Editing a minibinder against an AraC effector-binding domain

A phenylalanine on a loop, with a proline beside it, marks this site on the AraC effector-binding domain-containing protein of Thalassotalea marina. All structures and outcomes here are computed, and however reasonable they look, none has been measured.

Target sequence: MPIEQEKFTVSIINLPDIQVATLRHIGDPNNVMTTVGKFIEWRRQYHTPPSVSDTYNLLYADPDDVEPQDYQFDICAQTDQPIENQDYGVFTQKIAGGRYAMLKFTGPDSQLSYPLSYLYGTWLEQQGHELRDAPCVIKRIKMFPDVPHHLTEIEILLPIN

Starting minibinder, 85 residues: MFRFLRRMSRKQRAFALYFLSFFLLYFLKYLRDGDPEFGRNEDRYLENFREFAHDMFDDEEDFQEFLEYLRSHGFDVDRLRNLYR

Computed backbone of the complex, before any changes:
Amino acid sequence: MPIEQEKFTVSIINLPDIQVATLRHIGDPNNVMTTVGKFIEWRRQYHTPPSVSDTYNLLYADPDDVEPQDYQFDICAQTDQPIENQDYGVFTQKIAGGRYAMLKFTGPDSQLSYPLSYLYGTWLEQQGHELRDAPCVIKRIKMFPDVPHHLTEIEILLPIN
Amino acid sequence: MFRFLRRMSRKQRAFALYFLSFFLLYFLKYLRDGDPEFGRNEDRYLENFREFAHDMFDDEEDFQEFLEYLRSHGFDVDRLRNLYR
Repeated sequence: MPIEQEKFTVSIINLPDIQVATLRHIGDPNNVMTTVGKFIEWRRQYHTPPSVSDTYNLLYADPDDVEPQDYQFDICAQTDQPIENQDYGVFTQKIAGGRYAMLKFTGPDSQLSYPLSYLYGTWLEQQGHELRDAPCVIKRIKMFPDVPHHLTEIEILLPIN
Repeated sequence: MFRFLRRMSRKQRAFALYFLSFFLLYFLKYLRDGDPEFGRNEDRYLENFREFAHDMFDDEEDFQEFLEYLRSHGFDVDRLRNLYR
């Protein structure tokens, strides 16, 4: 099956700095559910505004390229005010503003390799853009089960110079 | 390891587990806590999960193994028990 024929529409956009409350997962990807559960419990207990807060994920490495104990995955919620919660380990960081390549993807996360391979392996090389030293950002637009899992929608935001 | 995950590469599994964990932890905790907004949308959520279950699992045994994984992480899966059939 020729994967190289799959194409995605990529736009270049400018983002402002985005302030996010963050719970960082470090360790085996199979344990991410525990970290996400902790973040959701934190949001519930501390009344962060979940319905008005955009959800972001920060991807630092290909899971295949790091030892499980070094895998890092940031779970983020946009916030208007800095958040300090030592009990849960939630901290505030900024998603750096600037230029991003944006790819809107519809489909389950298990298929995320296709748009990512296109961005990193085809689009960047053909366009000649250079990556900034910053993580790939996933913005969650339409989430299962609000929509069927095949209609899940994200924006993949690749920081470029 | 869940049987439904064995067909996925390591990368696909990591991404799928994040996707599922965020949805399931958020959805199931709000169902348990009785959030009226989730109650209003419960039928849609369950139908979408039923469709997901039929798409992702080969048989009832695979689905029940997934439910047991959720239960072992503290989630009440009773509403999902008959979803696959």

That phenylalanine is target F144. The binder's helix 3 lies along its loop, while helix 2 crosses a largely hydrophobic surface that includes target V36, I40 and F73. Each trial edits the working design, initially the starting sequence, and only edits from a trial that improves on it carry forward.

Trial 1 makes A14V, F23V and Y26I, and is expected to change little. Binder V14 adds target Y71, V23 keeps target F144, and position 26 trades target I40 for M143. Gains and losses may cancel.

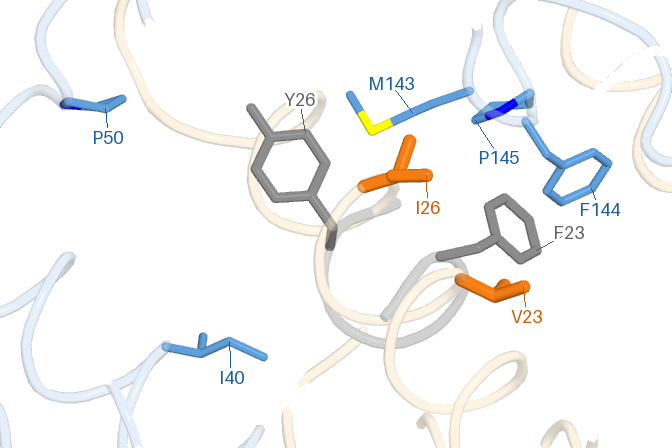
Y26I and F23V near target I40, M143 and F144, with old side chains gray, new ones orange and target residues blue. The close-ups each come from a single predicted structure, whose polar contacts are dashed; some don't hold up in repeat predictions, and the text doesn't count them.

Trial 2, F52L with H73M, is expected to hurt. In helix 3, L52 still meets target F144 and H149, and M73 in helix 4 settles against target M33. The contacts leave the decline unexplained, though leucine may fit those rings less well than phenylalanine does.

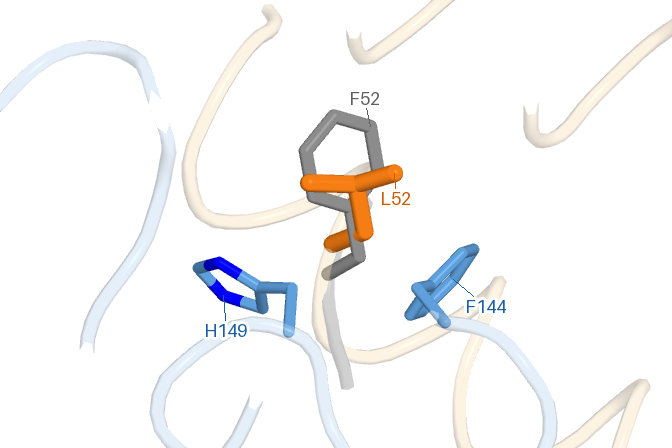
F52L beside target F144 and H149.

In trial 3, F22I, F23L and R44N are expected to hurt. Binder I22 loses target V36, T55 and I75, and N44 drops a hydrogen bond to the backbone of target D146. Binder L23 keeps target F144, but the pose shifts. Either loss could be responsible.

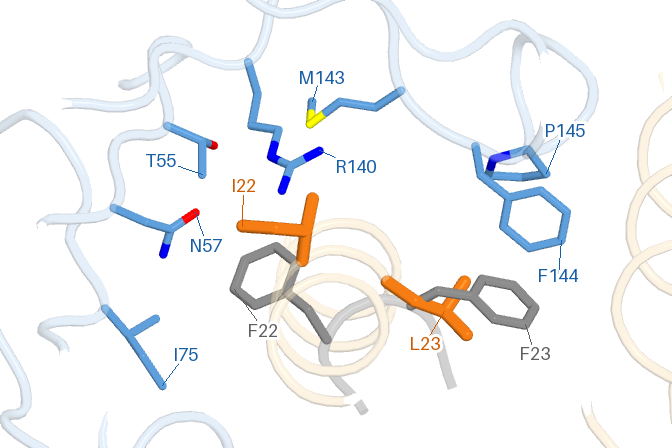
F22I and F23L among target T55, I75 and F144.

Trial 4 combines Y18I, F19M and E51R, a set expected to hurt. Binder I18 keeps target F73 but loses V32, M19 leaves target F144 and T152 while adding P108, and R51 finds no lasting partner. Removing two rings from helix 2 may loosen its fit.

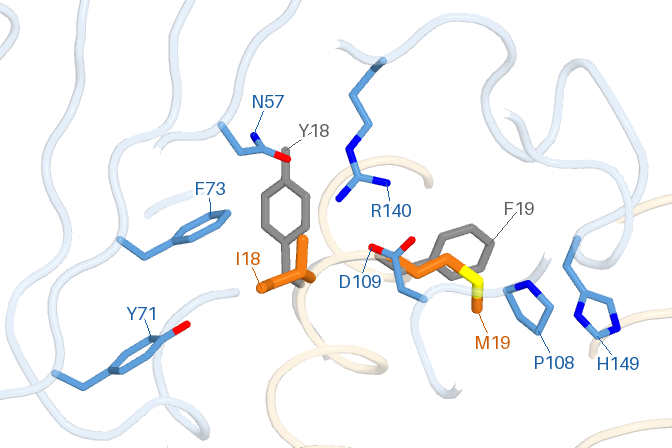
Y18I and F19M near target F73, P108, D109 and H149.

For trial 5, L25H and H73M are expected to make little difference. Binder H25 stays on target G37 and I40, exchanging contact with V36 for a hydrogen bond to the M33 backbone, perhaps an even trade. Binder M73 has no consistent contact.

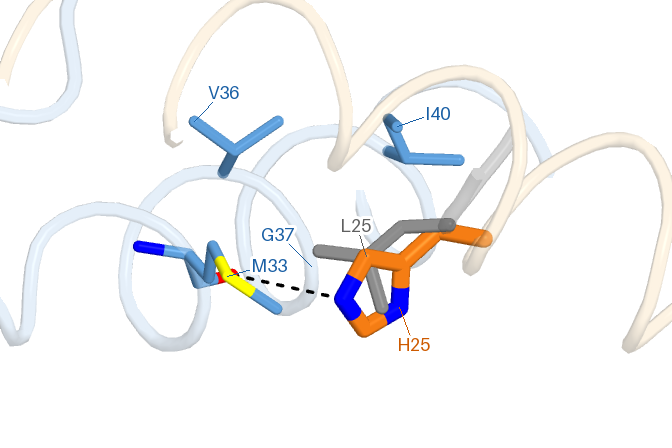
L25H beside target M33, V36, G37 and I40.

Trial 6 pairs R44T with E51K and is expected to hurt. Neither new side chain holds on to the target. Binder E51 only grazes it to begin with, so the likelier cost is the arginine's hydrogen bond to the backbone of target D146.

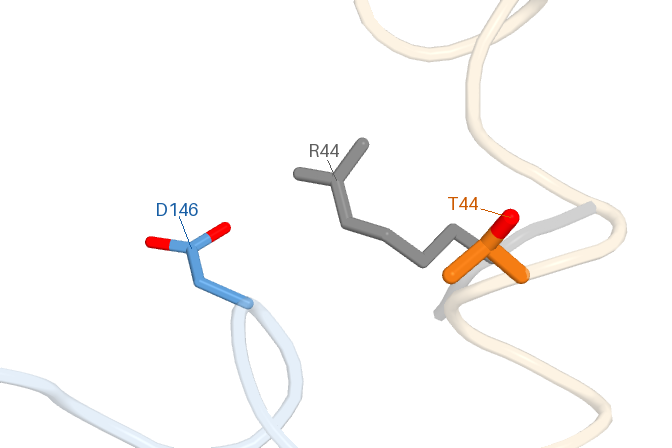
Binder R44T near target D146.

The edits in trial 7, F49H and D55S, are expected to hurt. Binder H49 keeps target F144 and adds P145, while S55 still hydrogen-bonds to target H149 but no longer rests against it. That loss, or placing polar histidine against hydrophobic partners, may be the cost.

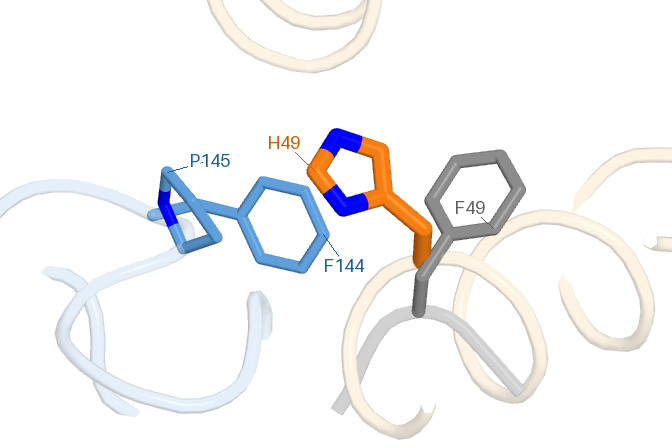
F49H beside target F144 and P145.

Trial 8, L17Q with F52H, is expected to hurt badly. No reliable placement of the binder emerges, so the new contacts are unknown. Both edits put polar groups where hydrophobic ones meet the target, binder L17 at target N30 and binder F52 at target F144 and H149.

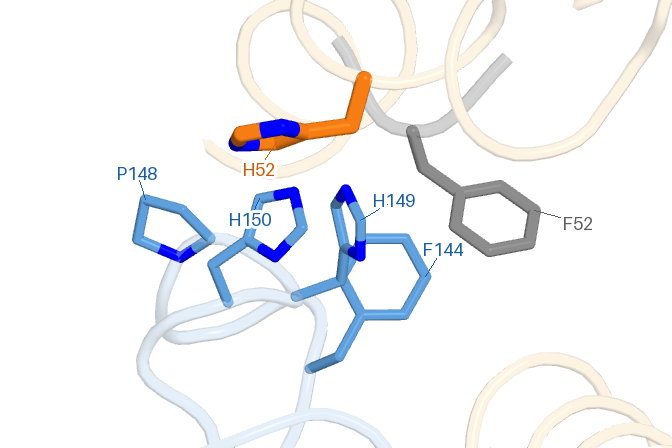
F52H near target F144 and H149, with the variant laid onto the earlier design's pose.

Trial 9 brings R13Q, A14V and F19A, which are expected to help. Binder Q13 only brushes target N30. The larger V14 adds target Y71 and F73 to P29 and P63, while binder A19 gives up nearly all the ring's contacts. Less bulk there may let helix 2 settle differently, as binder R10 now reaches target P63 and D64. All three edits enter the working design.

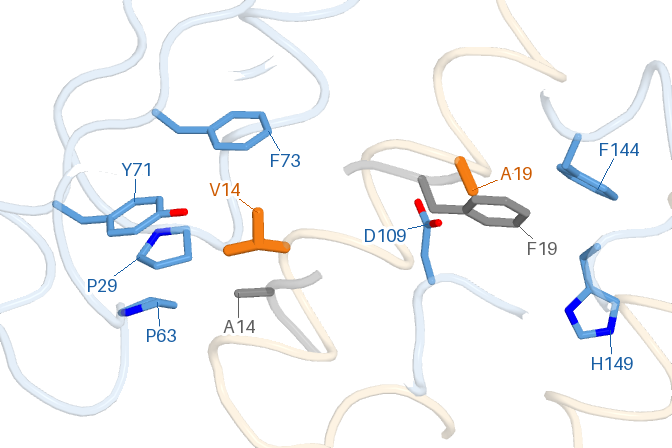
A14V and F19A among target P63, Y71, F73 and F144.

In trial 10, Q12H and Y18R are expected to hurt. Binder position 12 moves its hydrogen bond from target S110 to S113. Binder R18 keeps target F73 but loses V36 and R140, and the pose shifts. A positive charge probably sits poorly between hydrophobic residues and target R140.

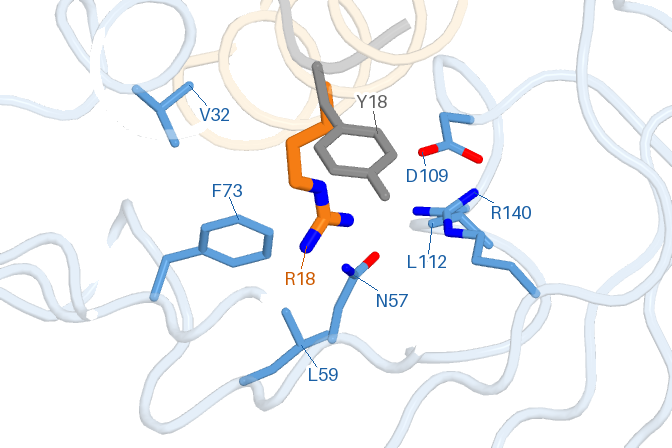
Y18R near target N57, F73 and R140.

Trial 11 makes F23L and Y26P, and is expected to hurt. Binder L23 loses target P145, P26 loses target I40, P49 and P50, and the binder moves. Proline lacks the backbone hydrogen that helices bond through, so it may also distort helix 2.

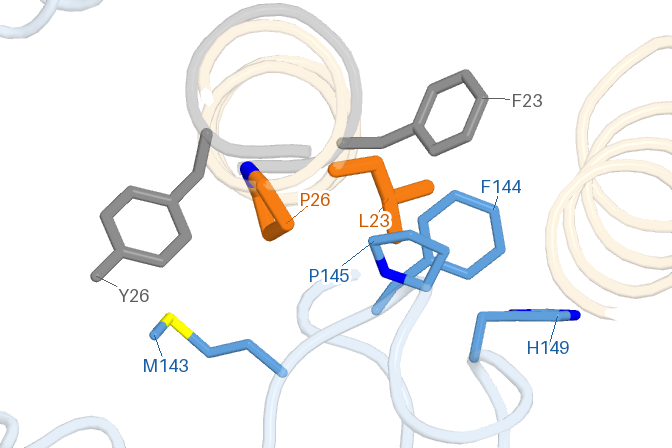
Y26P and F23L near target M143, F144 and P145, with the old binder laid onto the new pose.

Trial 12, Q12E with L25H, is expected to help. Binder E12 hydrogen-bonds to target S113 in place of the S110 backbone, H25 adds target I40, and binder K29 gains a salt bridge to target E41. L25H also appears in the neutral trial 5, so the glutamate or the altered surroundings may make the difference. Both edits carry forward.

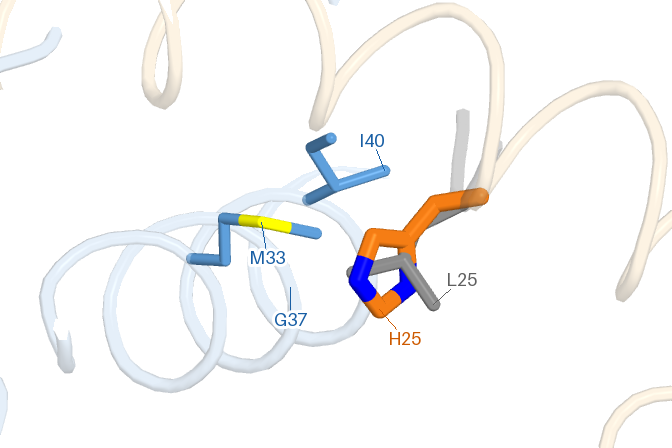
L25H beside target M33, G37 and I40.

With M8L and Y18M, trial 13 is expected to hurt severely. Binder L8, in a loop, leans on target S110. Binder M18 loses target V36, I75 and R140, along with the hydrogen bond to N57. Methionine probably cannot span the surface that tyrosine's broad ring covers.

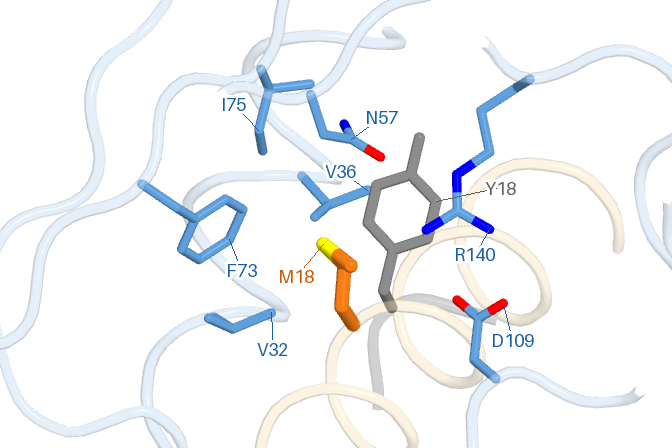
Y18M among target V36, N57, F73, I75 and R140.

Trial 14 pairs K11I with S21A and is expected to help. Binder I11 gives up a salt bridge to target D62 and lies against L59, P63 and L116, while binder A21 keeps target M33 and V36. Both patches are hydrophobic, which plausibly favors the less polar side chains. The working design takes both edits.

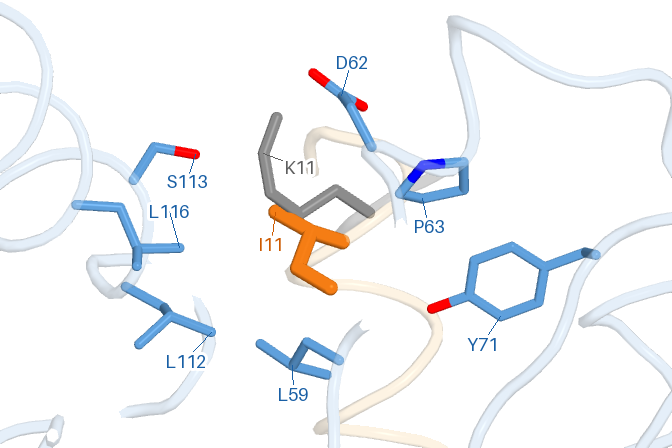
K11I near target L59, D62, P63 and L116.

In trial 15, Y18M and F52L are expected to hurt greatly. Binder M18 loses only target I75, and L52 keeps its partners, though binder Y26 and F27 shed contacts. The size of the decline suggests that touching the same neighbours does not replace an aromatic ring's fit.

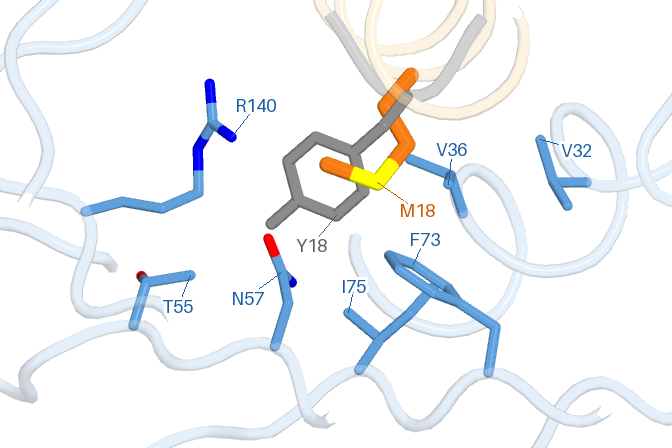
Y18M beside target V36, N57, F73 and I75.

Trial 16, F15S with R44E, is expected to hurt. Binder S15 hydrogen-bonds to target D109 and R140 but abandons hydrophobic L59, L112 and I138. Binder E44 loses both the salt bridge and the hydrogen bond to target D146, whose charge may now repel it. The new polar contacts apparently fail to compensate.

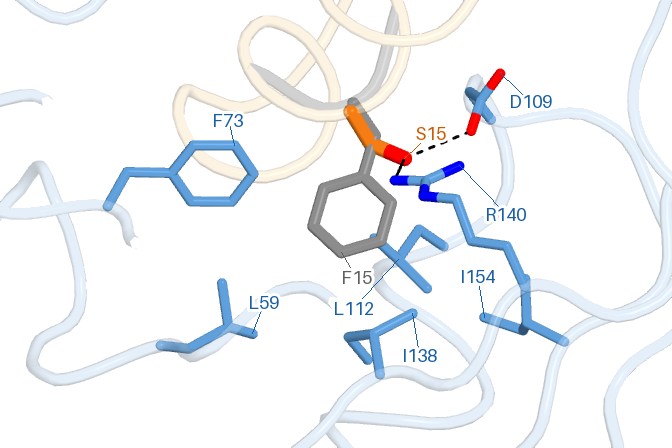
F15S among target L59, D109, L112, I138 and R140.

Trial 17 combines Y26V, Y30W and F52I, and is expected to hurt badly. Binder V26 loses target I40 and P50, while W30 stays on target R44 and swaps P49 for I40. Binder I52 keeps target F144 and H149. Valine and isoleucine branch near the backbone, which may strain these helices, though the edits cannot be judged separately.

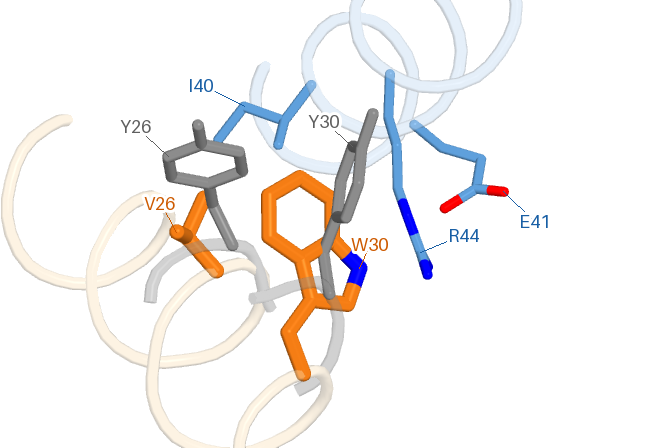
Y30W and Y26V near target I40, E41 and R44, with the old binder laid onto the new pose.

Trial 18 makes L20F and R44Y, which are expected to hurt. Binder F20 gains target M33, and Y44 keeps the hydrogen bond to the backbone of target D146 but cannot form the salt bridge. The missing charge may matter, as may binder Y18 slipping off target N57 and I75.

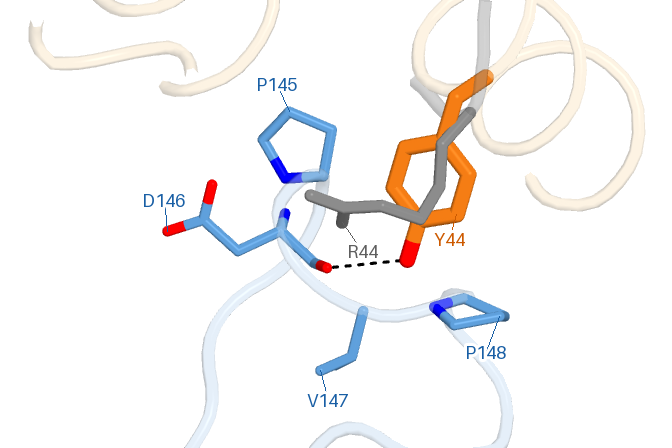
Binder R44Y beside target P145, D146, V147 and P148.

The best design is the one from trial 14, predicted to be far better than the start. It carries K11I, Q12E, R13Q, A14V, F19A, S21A and L25H.

Its sequence: MFRFLRRMSRIEQVFALYALAFFLHYFLKYLRDGDPEFGRNEDRYLENFREFAHDMFDDEEDFQEFLEYLRSHGFDVDRLRNLYR

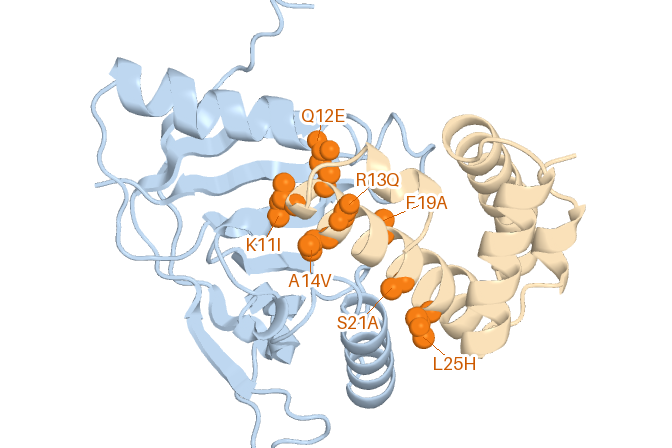
The whole final complex, with the target pale blue, the binder pale orange and side chains that differ from the start as orange spheres.

Because edits always come in groups, preferences at single positions are inferences. Along binder helix 2, the predictions favor aliphatic side chains at 11, against target L59 and L116, and at 14, against target Y71 and F73. They favor aromatic rings at 15, over target L59, L112 and I138, and especially at 18, where tyrosine spans target V36, F73, I75 and R140. Alanine suffices at binder 19 and 21, glutamate at 12 supplies hydrogen bonds around target S113, and binder F22, H25 and Y26 cover target I40.

On binder helix 3, the predictions favor phenylalanines at 49 and 52 against target F144, arginine at 44 facing target D146, and aspartate at 55 beside target H149. They argue against replacing the rings at binder 15, 18, 22, 49 or 52 with polar or aliphatic groups, removing the positive charge at binder 44, or putting proline within helix 2.